Client: The target is an Hpt domain-containing protein from Candidatus Binatus sp.: MSIETASVPAIDMCAITRLAESDELGEQFVTEMIEVFLADLSERVRLIGLQMSHDDRAGIAATAHAVKGSCSHFGAVRLMELSREIEGRVRHEQTDGLRTAIDSMVAETQRVRAALEAYRSSHMRGADG

The starting antibody Fv is: VH: QVQLVQSGAEVKKPGSSVKVSCKASGGTFRIAPYHWVRQAPGQGLEWMGGIVLFADERDYNQRFKGRVTITADESTSTAYMELSSLRSEDTAVYYCARTNTFDLYDVELKYWGQGTLVTVSS VL: DIVMTQTPLSLSVTPGQPASISCRSSQSLEDSDGPGELHWYLQKPGQSPQLLIYFRKYRYSGVPDRFSGSGSGTDFTLKISRVEAEDVGVYYCMQNSDDTATFGQGTKLEIK

Predicted complex (target, then binder):
Amino acid sequence: MSIETASVPAIDMCAITRLAESDELGEQFVTEMIEVFLADLSERVRLIGLQMSHDDRAGIAATAHAVKGSCSHFGAVRLMELSREIEGRVRHEQTDGLRTAIDSMVAETQRVRAALEAYRSSHMRGADG
Amino acid sequence: QVQLVQSGAEVKKPGSSVKVSCKASGGTFRIAPYHWVRQAPGQGLEWMGGIVLFADERDYNQRFKGRVTITADESTSTAYMELSSLRSEDTAVYYCARTNTFDLYDVELKYWGQGTLVTVSS
Amino acid sequence: DIVMTQTPLSLSVTPGQPASISCRSSQSLEDSDGPGELHWYLQKPGQSPQLLIYFRKYRYSGVPDRFSGSGSGTDFTLKISRVEAEDVGVYYCMQNSDDTATFGQGTKLEIK
């Protein structure tokens, strides 16, 4: 969307490092968490699309809340902020711009996916080793 | 494919404790939330609590007033529910259940164990 | 705590006829500390419960389109447009707002 948006990292490598250090399995643990997170994120994106098509505002807020909660483990700050914005718009009945906010969130999920997949590829050999 | 296999039926006296086990298959034991749900004979389902191991998070139904303790052993991929100070009304089938996420509040409980009958009688 | 109340507790239906099950929460699920989610489970005789409807109205994988969910706030409904023999069992609504999940008492569906 904006140049400012494109310059913000999708994930925080400090958060990823902390995850790896918090578990005896290290990089293997992070790899497994990424797999579960990306599968969950794909389901949330599918669900919020259905909720938009049915004008299910309470469902949109619930799904955005869940995405926000999942982001914290990987420091996905922008995805978390977009999710918070969506939740807030629904809670305050500010539905103008809601579609744009959801589109932005969906685009950000693709950035997060790409970053986590890149991380997984670059650390796969070390984690297996 | 996730499978949940629970320990066998137990008969307990009032005032004692019971610890039910739930052995999970699969490679994501530490990551997914595990929940415990019970069902008294002829009655409905009652959520007891849940655990997400990697986040070291536990949540309990306050109705049990601290009588329930949920733990897990990653080395054996086994979740446990211990219920103390047993009463006759604790006679129930106890189920473990799991989601495909790591959000403790996502109760799309997709995988269920076979259930464990606990009978509390004098 | 949020209390979920189902009506009726028992329902006897002629095959091919519709069925409707109501679930009412003691407070709005939209105003709870969490976003509030409402799901429906079916427990067929002798089986563990299985997910039927999630987020009020979305059918889980493999659930026939004769099942539909609706509702908001405190009032939720599960409808079966044409009951079949395989639909027998006990239906539970469940909410998962905040840190606590609570089930309704269940509605036993039987074939007349």

Consultant: All structures and binding outcomes here are computed predictions, with no experimental measurements behind them.

Client: Numbering sequentially along each chain, what does heavy Arg30Glu + light Phe55Arg do? The arginine rests against target Phe29, and the phenylalanine against target Leu47 and Ala62.

Consultant: It is predicted to be very harmful, so the starting design remains the incumbent. No reliable bound arrangement emerges. Reversing a charge and putting a charge against nonpolar side chains could each be costly, but their effects cannot be separated.

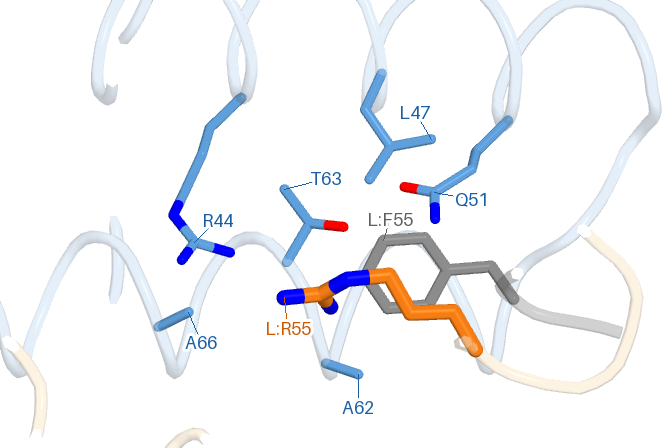
Light Phe55Arg, with the old side chain gray, the new one orange, and target residues including Arg44, Leu47 and Ala62 blue. Here and below, any dashes link polar atoms that lie close in one sampled model; the description keeps to bonds found in a majority of the models.

Client: What about heavy Arg30Tyr alone, at that same contact with target Phe29?

Consultant: That is predicted to be harmful, and the tyrosine's contacts are uncertain. An aromatic ring apparently cannot stand in for arginine, perhaps because positive charge suits the nearby target Asp23 and Glu24.

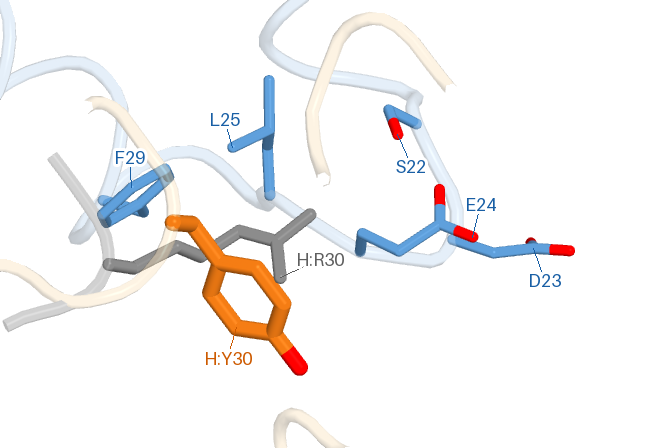
Heavy Arg30Tyr beside target Asp23, Glu24 and Phe29.

Client: And heavy Arg30Thr + heavy Ile31Asn? Both original residues touch target Phe29, and the isoleucine also meets target Glu32, Met33 and Val36.

Consultant: This variant is predicted to be harmful, with no dependable placement on the target. Short polar side chains probably cover this largely hydrophobic patch poorly, though either replacement could be responsible.

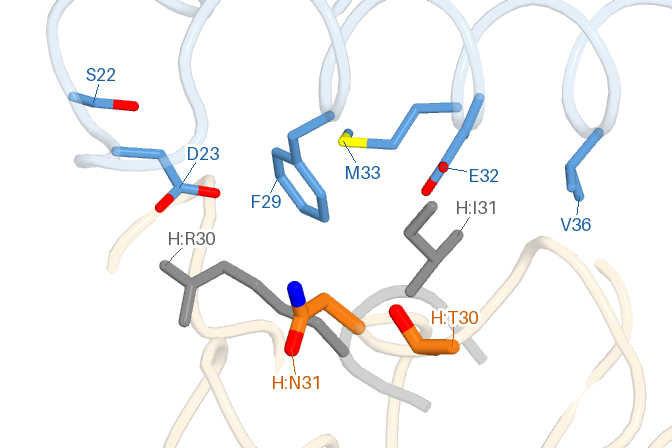
Heavy Arg30Thr + heavy Ile31Asn with target Phe29, Glu32, Met33 and Val36.

Client: How does light Arg56Val + light Tyr58Trp fare? The arginine forms a salt bridge with target Asp56. The tyrosine hydrogen-bonds to that aspartate and lies against target Leu47, Leu50 and Gln51.

Consultant: The pair is predicted to be harmful, and its contacts are unresolved. Valine cannot form a salt bridge, and tryptophan is bulkier and lacks the hydroxyl, so lost attraction or crowding may be the cause.

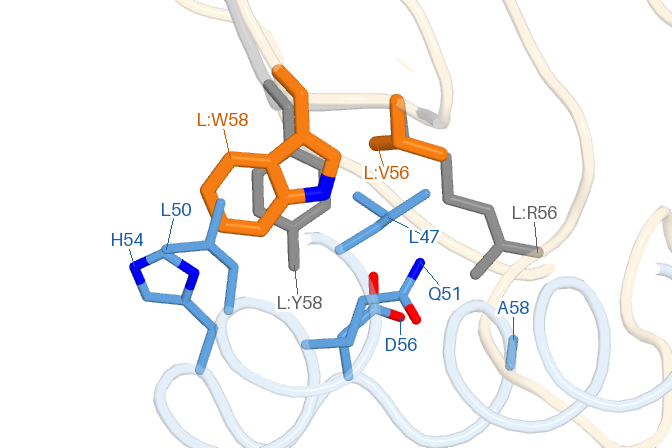
Light Arg56Val + light Tyr58Trp, overlaid on the incumbent's pose, near target Leu47, Leu50, Gln51 and Asp56.

Client: What happens with heavy Ile31Arg + heavy Phe102Val? The isoleucine covers target Phe29, Glu32, Met33 and Val36, and the phenylalanine meets target Val36, Phe37, His73 and Phe74.

Consultant: Together they are predicted to be very harmful. There is no trustworthy model of the complex, but burying a charge while shrinking a neighbouring hydrophobic side chain plausibly spoils the fit.

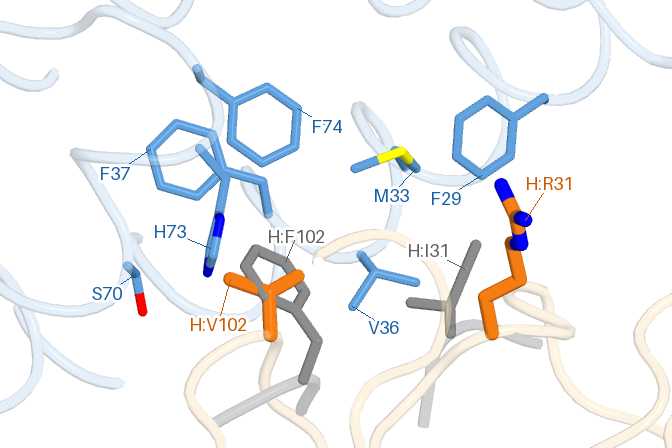
Heavy Ile31Arg + heavy Phe102Val among target Phe29, Met33, Val36, Phe37 and Phe74.

Client: Consider heavy Gly27Ala + light Glu30Tyr. The glycine has no consistent target contact, and the glutamate touches target Ala58.

Consultant: This is predicted to be harmless but no improvement, so the incumbent stays. The alanine finds no steady partner. The tyrosine still touches target Ala58 and adds a backbone hydrogen bond with target Arg91, while light Tyr54 loses contact with target Leu47. Gain and loss may cancel.

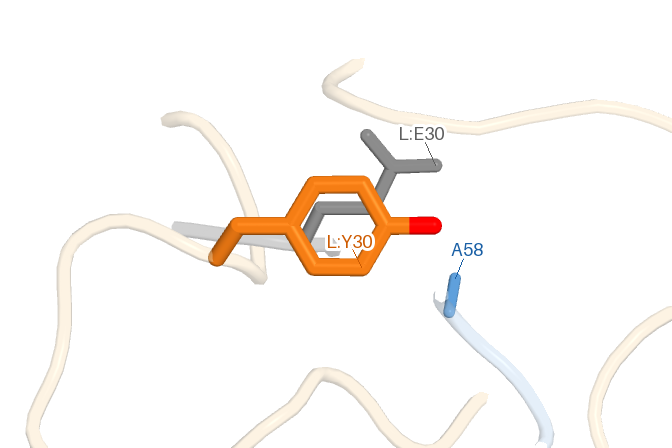
Light Glu30Tyr beside target Ala58.

Client: What of light Tyr58Gln, where the tyrosine contacts target Leu47, Leu50 and Gln51 and hydrogen-bonds to target Asp56?

Consultant: It is predicted to be harmless, about level with the incumbent, and is not kept. Glutamine retains only the contact with target Leu47, which suggests that the ring and its hydrogen bond are dispensable.

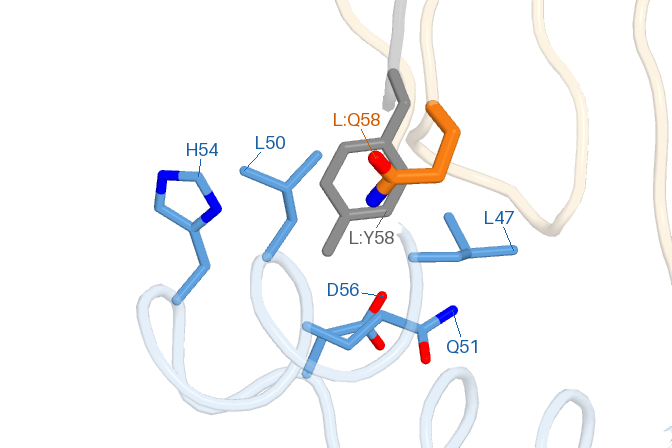
Light Tyr58Gln with target Leu47, Leu50, Gln51 and Asp56.

Client: And heavy Asn100Val + light Phe55His? The asparagine only grazes target Val36, while the phenylalanine sits against target Leu47 and Ala62.

Consultant: That combination is predicted to be harmful, leaving the binding geometry uncertain. Histidine, like arginine earlier, may be too polar for this patch. Valine could also disturb the heavy chain's CDR3 loop.

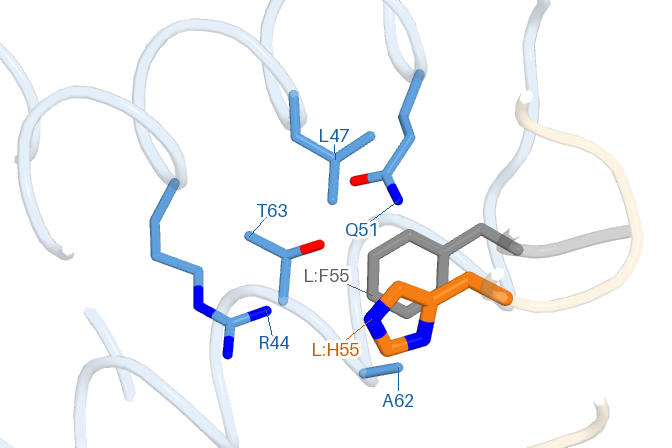
Light Phe55His near target Arg44, Leu47 and Ala62.

Client: How about heavy Gly27Tyr + heavy Asn100Val? The glycine lacks a steady partner, and the asparagine just brushes target Val36.

Consultant: The variant is predicted to be very harmful. It has no reliable pose, and the old contacts do not explain the loss. Loop shape may matter, since glycine and asparagine adopt backbone conformations that most residues disfavor. Both variants containing heavy Val100 lose ground, but neither isolates it.

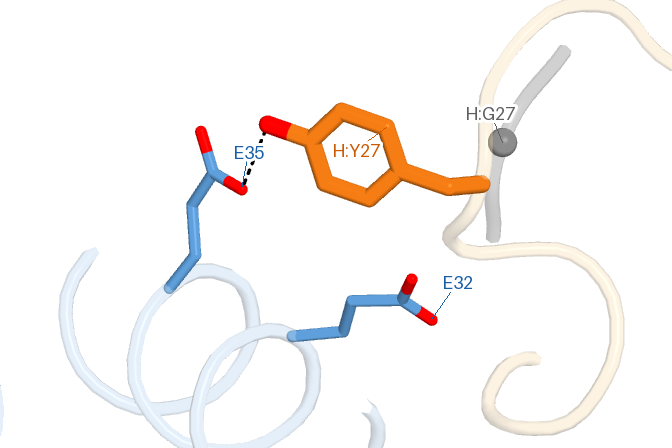
Heavy Gly27Tyr near target Glu32 and Glu35.

Client: What does heavy Phe54Ile + light Tyr54Asn do? The phenylalanine meets target Phe29, Met33 and His73. The tyrosine, a framework residue, hydrogen-bonds to target Arg46 and touches target Leu47.

Consultant: These replacements are predicted to be very harmful, and new contacts cannot be assigned. Removing both rings probably leaves gaps at separate parts of the interface, though each one's share is unknown.

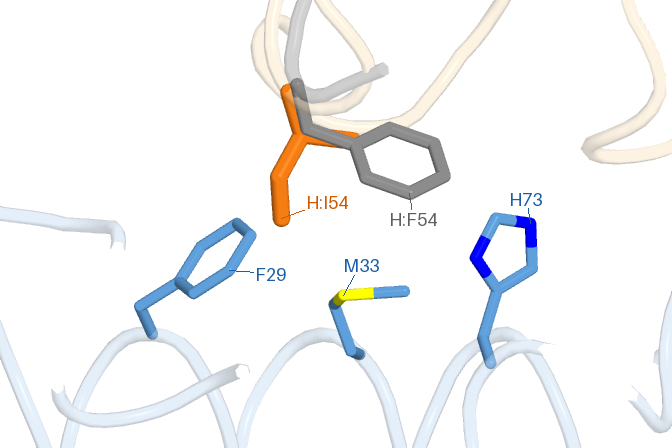
Heavy Phe54Ile, overlaid on the incumbent's pose, with target Phe29, Met33 and His73.

Client: What about heavy Thr28His + heavy Asp103Asn? The threonine touches target Val36, and the aspartate has no consistent contact.

Consultant: This pair is predicted to be helpful, and the variant becomes the incumbent. Histidine reaches target Glu32 as well as Val36, while asparagine still lacks a steady partner. Broader coverage of the helix may help, as may shedding a negative charge near an acidic surface.

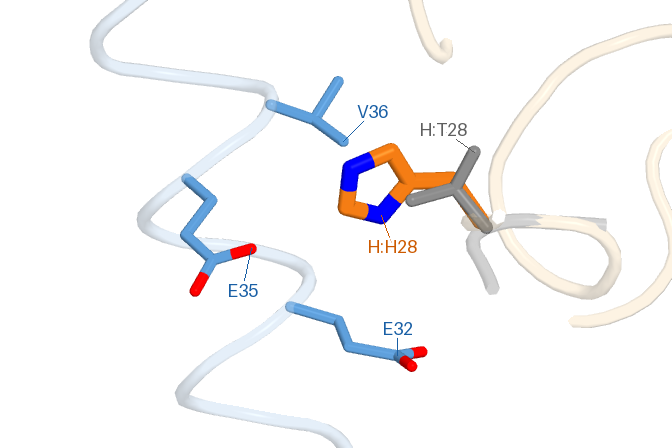
Heavy Thr28His beside target Glu32, Glu35 and Val36.

Client: From that incumbent, how does light Gly34Pro fare? The glycine only skims target His65 and Arg91.

Consultant: It is predicted to be helpful and is carried forward. Proline settles against target His65. Light Asp33 gains a salt bridge with target Arg91, though it also approaches the like-charged target Glu87, and heavy Phe102 gains contact with target Met33. Proline probably adds surface and steadies the light chain's CDR1 loop.

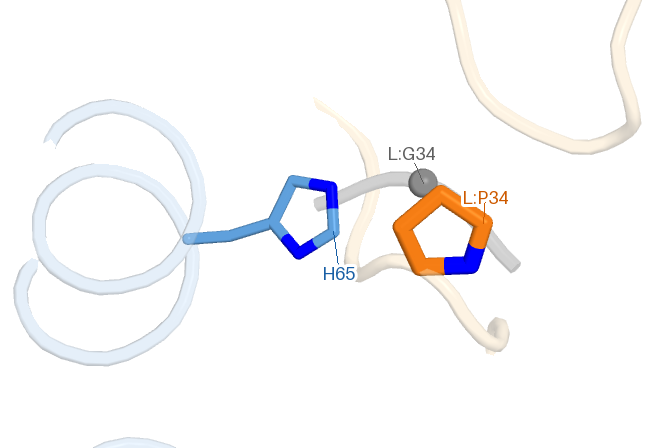
Light Gly34Pro beside target His65.

Client: And heavy Phe102Ile + heavy Tyr105Gly? The phenylalanine now contacts target Met33, Val36, Phe37 and Phe74, and the tyrosine leans on target His65.

Consultant: The change is predicted to be harmless, without displacing the incumbent. Isoleucine meets target Val36, Phe37, Ser70 and His73, glycine makes no lasting contact, and heavy Thr101 gains one with target Asp40. The site apparently accepts an aliphatic side chain, and the new contacts may offset losing the tyrosine.

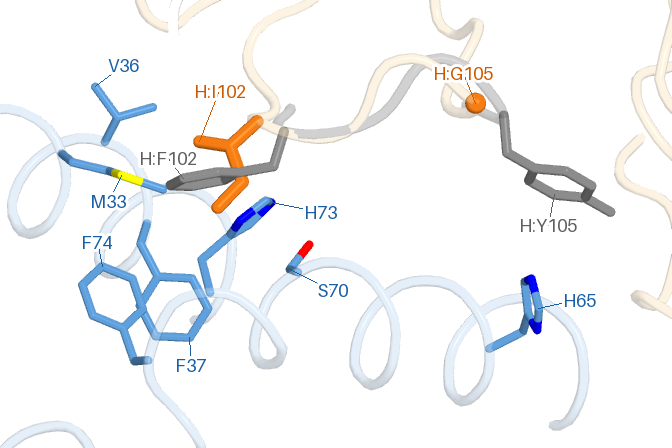
Heavy Phe102Ile + heavy Tyr105Gly with target Val36, Phe37, His65, Ser70 and His73.

Client: What happens with heavy Phe54Leu + heavy Asn103Tyr? The phenylalanine lies against target Phe29, Met33 and His73, and the asparagine now brushes target Ala66, Gly69 and Ser70.

Consultant: This variant is predicted to be very harmful. Leucine keeps the same partners, and tyrosine finds no steady one. Light Glu37 gains contact with target Ala62, but light Asp33 parts from target Arg91 and Glu87, and light Pro35 from target Ala61. The bulky tyrosine may shift the antibody, or leucine may fit less snugly than a ring; the contacts do not settle which.

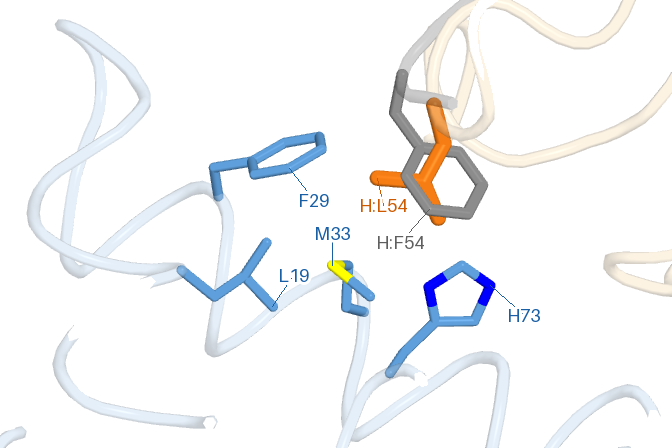
Heavy Phe54Leu among target Leu19, Phe29, Met33 and His73.

Client: How about heavy Phe102Ile + light Glu30Asp? The phenylalanine touches target Met33, Val36, Phe37 and Phe74, and the glutamate touches target Ala58.

Consultant: Together they are predicted to be helpful, giving a new incumbent. Isoleucine again meets target Val36, Phe37, Ser70 and His73, while aspartate scarcely reaches target Ala58. Heavy Thr101 gains contact with target Asp40, and heavy Arg30 switches its salt bridge from target Asp23 to Glu24. Light Pro35 trades target Ala62 and His65 for Ala58. The edge over the earlier isoleucine variant could come from keeping heavy Tyr105 or from the shorter light Asp30.

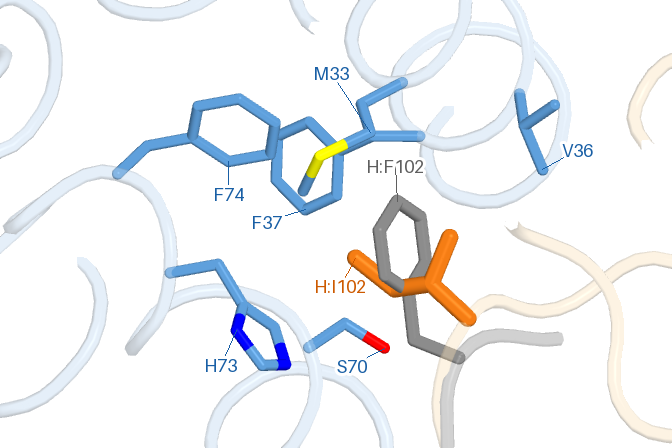
Heavy Phe102Ile with target Val36, Phe37, Ser70 and His73.

Client: Which design is best overall?

Consultant: The current incumbent, carrying heavy Thr28His + heavy Phe102Ile + heavy Asp103Asn + light Glu30Asp + light Gly34Pro. It is predicted to be far better than the start, with a confidently modelled interface: VH: QVQLVQSGAEVKKPGSSVKVSCKASGGHFRIAPYHWVRQAPGQGLEWMGGIVLFADERDYNQRFKGRVTITADESTSTAYMELSSLRSEDTAVYYCARTNTINLYDVELKYWGQGTLVTVSS VL: DIVMTQTPLSLSVTPGQPASISCRSSQSLDDSDPPGELHWYLQKPGQSPQLLIYFRKYRYSGVPDRFSGSGSGTDFTLKISRVEAEDVGVYYCMQNSDDTATFGQGTKLEIK

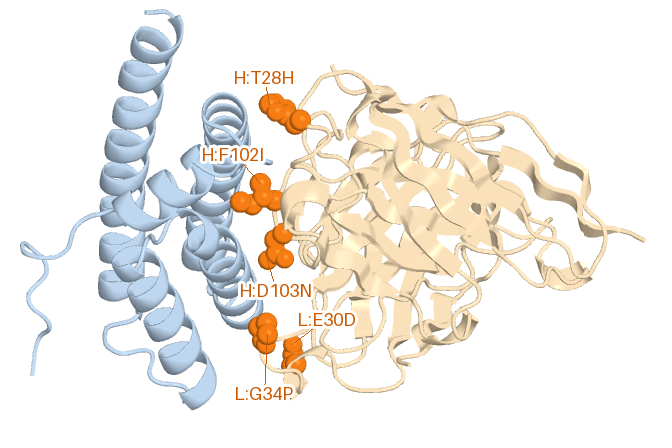
The final complex, with the target pale blue, the binder pale orange and side chains that differ from the start as orange spheres.

Client: What does this target want from a binder?

Consultant: The predictions favor hydrophobic coverage of its helices. Heavy Ile31, Phe54 and Ile102 cover the patch around target Phe29, Met33, Val36, Phe37 and His73, with heavy His28 at its edge. Light Phe55 covers target Leu47 and Ala62, and a proline at light 34, the only replacement shown to help on its own, meets target His65. Light 58 is more forgiving, accepting glutamine.

Around these patches, the models favor complementary charges: heavy Arg30 with target Glu24, heavy Asp106 and Glu108 with target Arg44, and light Asp33 with target Arg91.

They argue against replacing heavy Arg30. With less certainty, because the replacements come in pairs, they also disfavor polar or charged residues at heavy 31 and light 55, losing the rings at heavy 54 and light 54, valine at heavy 100 or light 56, and tyrosine at heavy 27 or 103.